Designing a helical binder against a bacteriocin-protection protein

The site on this bacteriocin-protection protein from Betaproteobacteria poses a problem of mixed chemistry. Aromatic and aliphatic side chains lie along a helix, with arginines and lysines close by, so a binder has to cover a greasy surface while accommodating positive charge. Every binding effect described here, like every structure, is computed and has not been measured.

The target sequence: MAEKPEPEELSFATPAELRRWFAKHHQRKRELILIYHKVGCGIASVTWPESVDEALCHGWIDGVRRNVDAVRYSIRFTPRRVDSKWSAINLKRIEALREAGRMKAAGLAVYDARKDKASTGYTYVRRDGQLSDEQLAKVRKNRKAWAFFEARAPSYKRLMAYWITSAKQEETRERRLAKLIAACAAGKIL

The starting binder, 66 residues long: QKSKKELEEELNEEMRDMRDFFIKPFKEDIKKLKKNGKKGREAMGELTEGFKNAMKLMIEEFKEKQ

In silico complex, binder last:
């Protein structure tokens, strides 16, 4: 059995250069480590949103961001699996890309074959960004945590609620809520 | 049972949704409405700090599942 090949670590100055890479390689390659240059360093670089759009067009998905050095970071891209979950934001981006004539056959095939086609209820909960009454009650039981959390900007409160409620397993939701309560009780932004 | 690749995809979708649904629209609203005063700057600071810290915790959760 041949050794696993090293992933390609590449940078692209423009979305068009990245698009060309996907067009040529998306069916045979299984991984791309995309190197970005941070804003302000003076080197032209495709942006994260631009790269996500190109990946969607070709049926790929981005991975975890990693620091490389003071002026660079990287993100791993891989082909999207048909059973992966699609957020409302991803679905909105696909519609925009389709309207712009940018979606490619591979991206549409993965999108059309997605197993969560009938899953509509989760989108409302995640988009609402609200804690449940039970979760709110837990925050309120810690008076310092509640005072700190309530005083935060609405945008922050919605982001934290979304982060907590979007977890698929109850254990994860409970753990995330506990972390928010602990940070707020200490007077710290989570 | 989910693979490493599946877990990574879920992590990225969560981070992307937080960025594109909560951070970028708020940043664009502040810019378009020219609400760059103290209150707007404080709100943006809280939002970006919360996003950064939530992202770190999601990465830690991902590593624990490996």
């Amino acid at each position: 059995m041949a050794e696993k090949p090293e992933p390609e670590e590449l940078s692209f100055a423009t979305p068009a250069e990245l698009r060309r890479w996907f067009a040529k390689h998306h069916q045979r390659k299984r991984e791309l480590i995309l190197i970005y240059h941070k804003v302000g360093c003076g080197i032209a670089s495709v942006t994260w949103p631009e790269s996500v759009d190109e990946a969607l067009c070709h049926g790929w998905i981005d991975g975890v961001r990693r620091n490389v050095d003071a002026v660079r970071y990287s993100i791993r891209f891989t082909p999207r699996r048909v059973d992966s979950k699609w957020s409302a934001i991803n679905l909105k981006r696909i519609e925009a890309l389709r309207e712009a004539g940018r979606m490619k056959a591979a991206g549409l095939a993965v999108y059309d074959a997605r197993k969560d086609k009938a899953s509509t209820g989760y989108t409302y909960v995640r988009r609402d960004g609200q804690l449940s009454d039970e979760q709110l009650a837990k925050v309120r039981k810690n008076r310092k945590a509640w005072a700190f959390f309530e005083a935060r900007a609405p945008s922050y409160k919605r982001l934290m609620a979304y982060w907590i409620t979007s977890a698929k397993q109850e254990e994860t939701r409970e753990r995330r809520l506990a972390k928010l309560i602990a940070a707020c009780a200490a007077g710290k932004i989570l | 049972q989910k693979s490493k690749k599946e877990l990574e995809e879920e992590l990225n979708e969560e981070m992307r949704d937080m960025r594109d649904f909560f951070i970028k629209p708020f940043k664009e609203d502040i810019k378009k409405l020219k609400k760059n005063g103290k209150k707007g700057r404080e709100a943006m600071g809280e939002l970006t700090e919360g996003f950064k810290n939530a992202m770190k915790l999601m990465i830690e959760e991902f590593k624990e599942k490996q």

Two binder helices face the target's L159, Y162 and W163, with the target's R152, R158 and R176 around them. Each mutant is made from the best design so far, called the incumbent, and is compared with it. Swaps are always in the binder.

We begin with L47->A and L57->V on the second helix. L47 rests on the target's S155 and L159, and L57 on its W163, K179 and L190. If both swaps are applied, predicted binding goes down sharply. A47 only grazes the target's A153, V57 keeps just W163, and the binder moves. The shorter side chains probably leave gaps, though the blame cannot be divided between them.

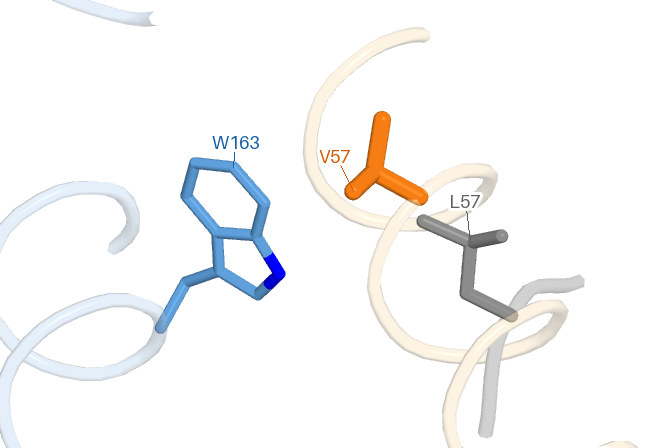
L57->V beside the target's W163, with the old binder overlaid on the new pose; in the close-ups the old side chain is gray, the new one orange and target residues blue. These views use one predicted model apiece and draw its polar contacts as dashes; the text counts only contacts that most of the models share.

M15->K alters a first-helix residue with no lasting target contact. This variant gives a predicted affinity loss. K15 finds no steady partner either, yet the binder repositions and its E14 lets go of the target's S166 and R176. Contacts at position 15 do not explain this.

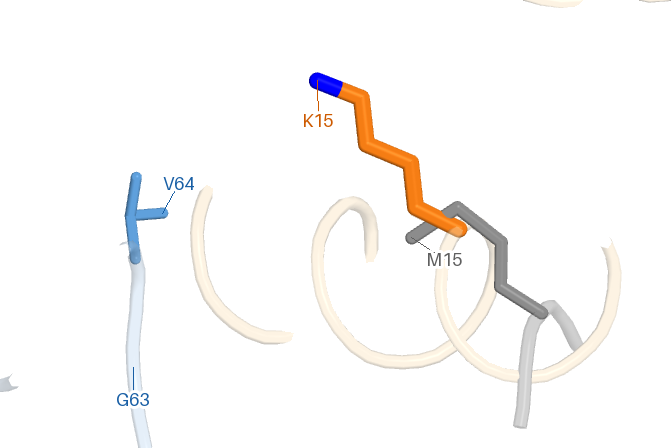
M15->K, with the target's G63 and V64.

The next mutant pairs E13->P with A43->I. E13 brushes the target's N90, and A43 its A153 and S155. The predicted outcome for engagement of the target is a large loss, and the binder cannot be placed reliably. Proline lacks the backbone NH that a helix uses, and isoleucine may crowd a spot that fits alanine. Either could be responsible.

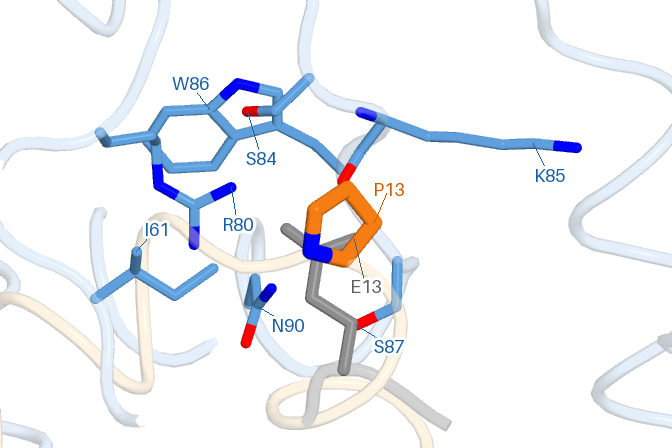
E13->P overlaid on the earlier design's pose, near target residues including W86, S87 and N90.

L57->M revisits the leucine lying against the target's W163, K179 and L190. Evaluated alone, this swap hurts predicted binding. M57 retains W163 and L190 but loses K179. Methionine is also hydrophobic, so its slimmer, more flexible shape may simply fit less well.

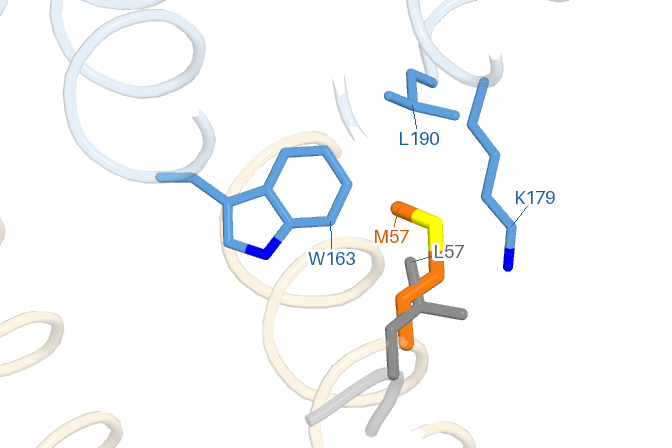
L57->M, with the target's W163, K179 and L190.

D17->N changes an aspartate that only skims the target's I89, R126 and Y162. On a quick pass, the prediction is that it helps binding. N17 lies against the target's Y162 and hydrogen-bonds to it, and the binder settles differently. A neutral amide can donate hydrogen bonds and is cheaper to bury than a carboxylate, which may explain the gain. This mutant becomes the incumbent.

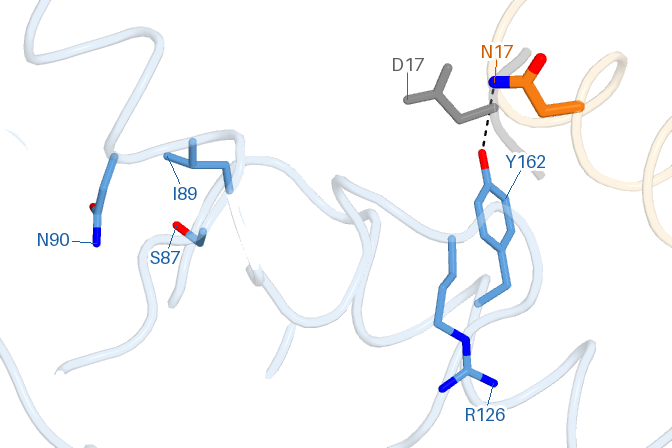
D17->N, with target residues including I89, R126 and Y162.

Now consider E10->L with E46->D. E10 forms a salt bridge with the target's K168. E46 forms one with the target's R152, hydrogen-bonds to the backbone of A153, and lies against Y156 and I189. If these swaps are made, binding is expected to fall steeply. No trustworthy complex emerges. Leucine cannot pair with a charge, and aspartate may be too short to reach glutamate's partners, but neither swap is tested alone.

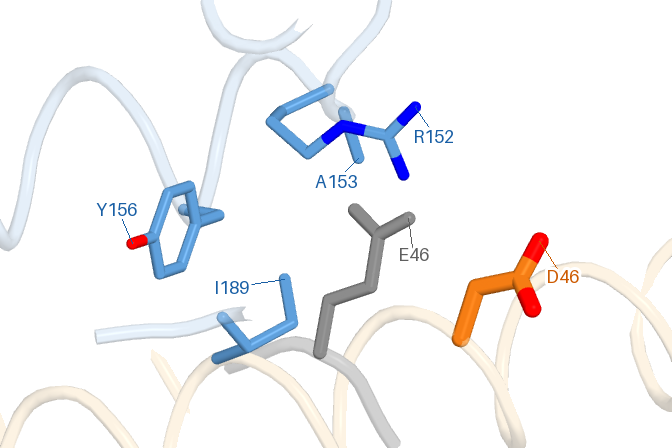
E46->D overlaid on the earlier design's pose, with the target's R152, A153, Y156 and I189.

M18->N replaces the methionine nestled among the target's L159, Y162 and W163. The variant shows a large predicted affinity loss, with no dependable placement. A short polar amide is probably a poor cover for this hydrophobic patch.

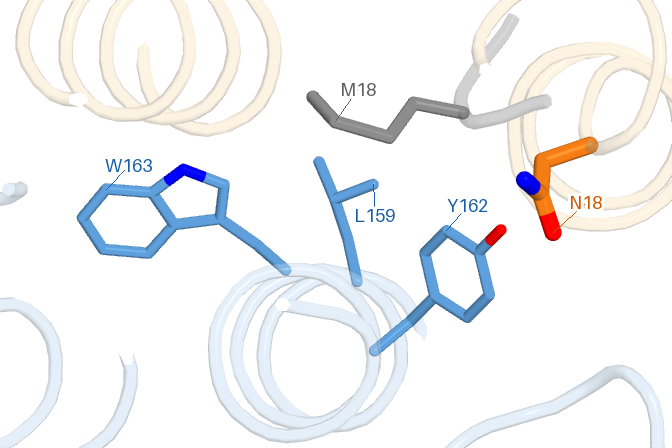
M18->N overlaid on the earlier design's pose, with the target's L159, Y162 and W163.

L47->F puts a ring in place of the leucine touching the target's S155 and L159. The computed outcome is a loss. F47 keeps the same partners, but the binder moves and its F26 leaves the target's S155. Since alanine here also belonged to a weaker mutant, the space may be about leucine-sized.

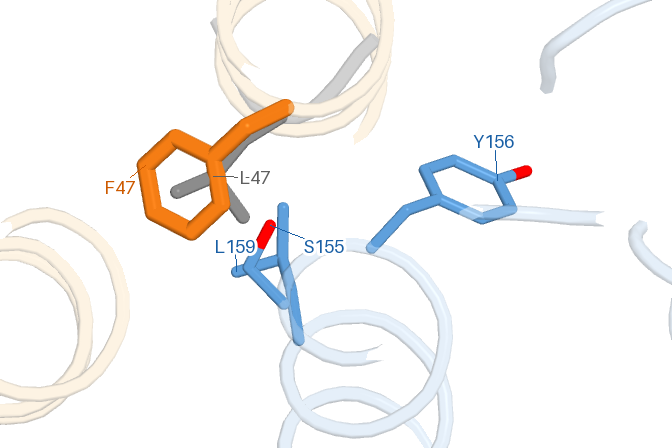
L47->F near the target's S155, Y156 and L159, with the old binder overlaid on the new pose.

E14->F and E61->Y exchange glutamates for aromatics, one on each helix. Each glutamate forms a salt bridge with the target's R176. In the evaluation, the pair badly hurts predicted binding, and the binder's position becomes uncertain. Leaving R176 without an acidic partner is a plausible cause, as is the added bulk.

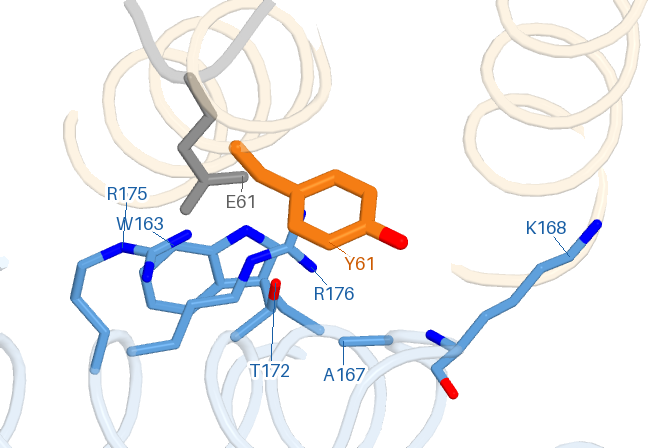
E61->Y overlaid on the earlier design's pose, with target residues including W163, T172 and R176.

E61->Q changes only the second-helix partner of the target's R176. A quick pass predicts that it hurts binding severely, again without a reliable complex. Glutamine has nearly the shape of glutamate, so the missing negative charge is the likely cause. That could also account for the mutant carrying Y61.

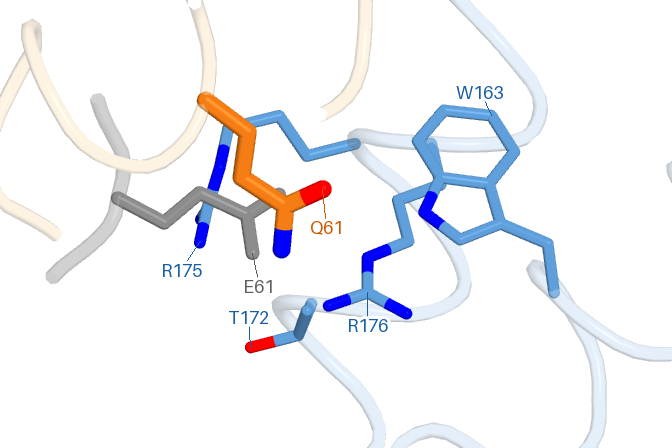
E61->Q overlaid on the earlier design's pose, with the target's W163, T172, R175 and R176.

E49->L concerns a glutamate that leans on the target's I189. If it is applied, predicted binding stays about flat. L49 also leans on I189, although the binder shifts. The contact probably needs only the hydrocarbon portion that both side chains offer. The incumbent stays.

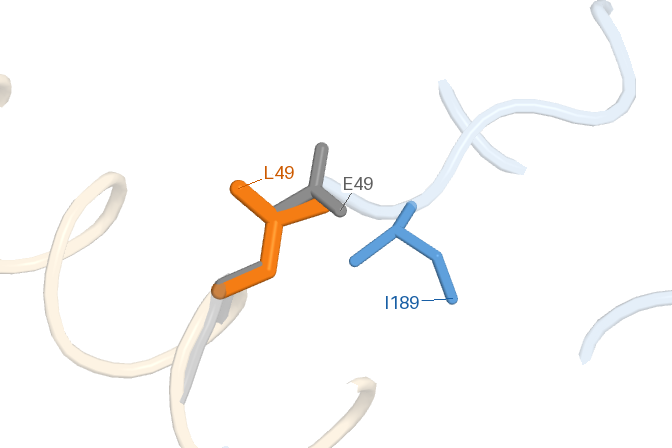
E49->L beside the target's I189, with the old binder overlaid on the new pose.

P25->L comes together with A54->V. P25, in the first helix, has no regular target partner, while A54 touches the target's W163. This variant gives a large predicted affinity gain. L25 lies across the target's S155, R158 and L159, and V54 reaches M160 as well as W163. The binder readjusts, with its F21 taking over from its F22 against the target's R158 and L159. Both swaps add hydrophobic contact, and removing proline may steady the helix, but their shares are unknown. Both join N17 in the new incumbent.

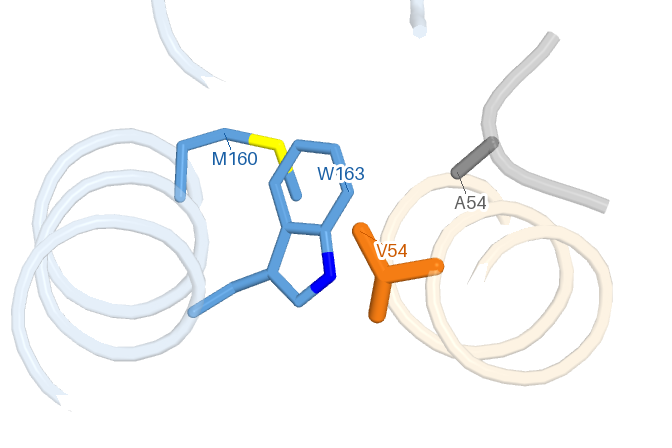
A54->V, with the target's M160 and W163.

On this background, M18->N is combined with L57->I. M18 still sits among the target's L159, Y162 and W163, and L57 touches its W163 and L190. The modelled outcome is a large loss. N18 holds no steady contact and the binder is displaced, whereas I57 keeps leucine's partners and adds the target's K179. Suspicion falls on N18, given its earlier result.

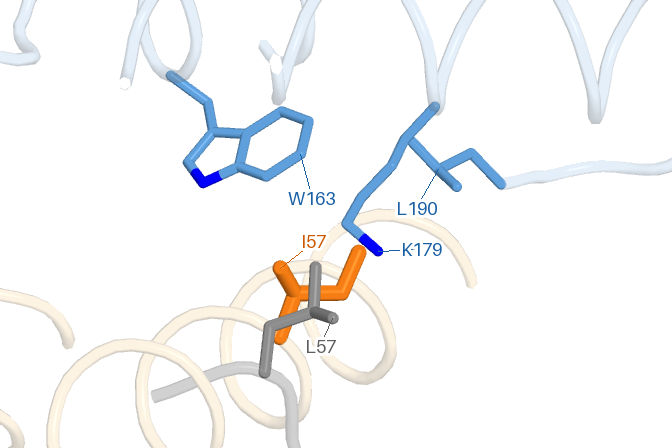
L57->I near the target's W163, K179 and L190, with the old binder overlaid on the new pose.

E14->D and E28->R alter glutamates that form salt bridges with the target's R176 and R158, respectively. When evaluated, the pair neither helps nor hurts predicted binding appreciably. Yet D14 has no steady partner, and R28 puts positive charge beside the target's R158. These bridges may contribute little, perhaps because they are exposed to water and the binder's E61 still serves R176. The incumbent stays.

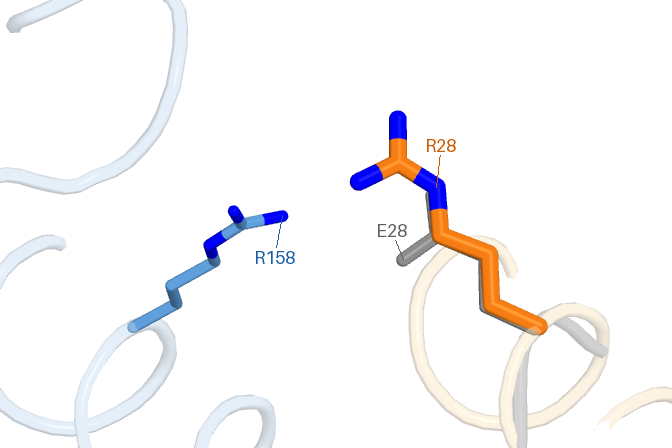
E28->R, with the target's R158.

M18->N is then made alone in this incumbent, removing the methionine that covers the target's L159, Y162 and W163. A quick pass predicts that it hurts binding greatly. N18 merely grazes Y162, the binder moves, and its F21 loses the target's G129 and R158. Evidently L25 and V54 cannot make up for the uncovered patch.

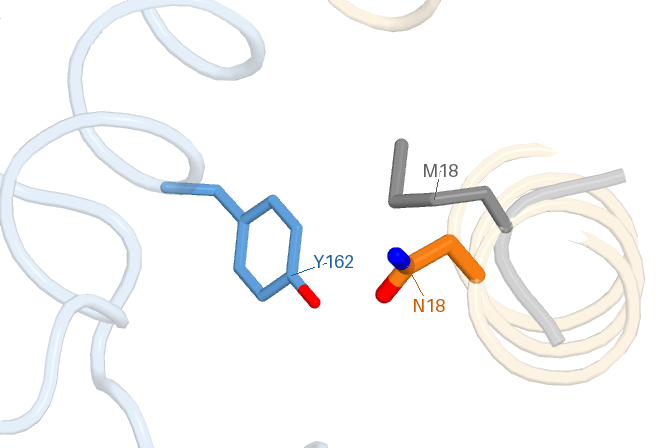
M18->N near the target's Y162, with the old binder overlaid on the new pose.

The best design overall carries D17->N, P25->L and A54->V. It is predicted to bind far better than the start, with a confidently modelled interface, although the hydrogen bond from N17 is no longer among its contacts.

Its sequence: QKSKKELEEELNEEMRNMRDFFIKLFKEDIKKLKKNGKKGREAMGELTEGFKNVMKLMIEEFKEKQ

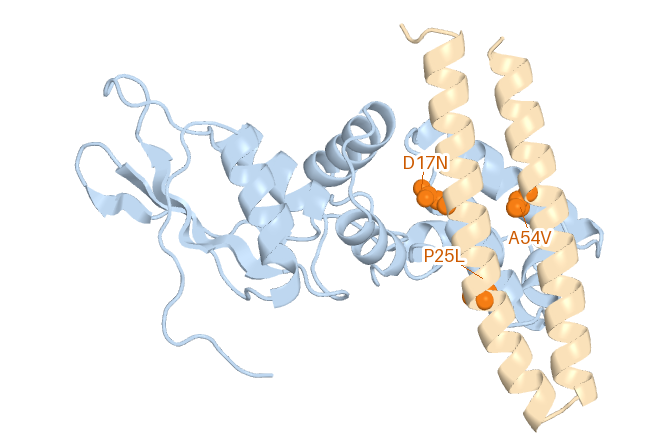
The final complex, with the target pale blue, the binder pale orange and side chains that differ from the start as orange spheres.

What the predictions favor is close hydrophobic coverage of the target's L159, M160, Y162 and W163. In the binder, that means methionine at 18, leucine at 47 and 57, and leucine at 25 together with valine at 54. F21 and M58 also cover this surface but are untested. Asparagine is preferred to aspartate at 17.

Among the binder's charges, the clearest need is glutamate at 61, facing the target's R176. Glutamate at 46, facing the target's R152, is worth keeping on weaker evidence, while binder positions 14, 28 and 49 tolerate some change. The predictions argue against asparagine at 18, phenylalanine at 47, methionine at 57, lysine at 15 and a neutral residue at 61. Less certainly, they warn against shrinking the interface leucines or putting proline into a helix.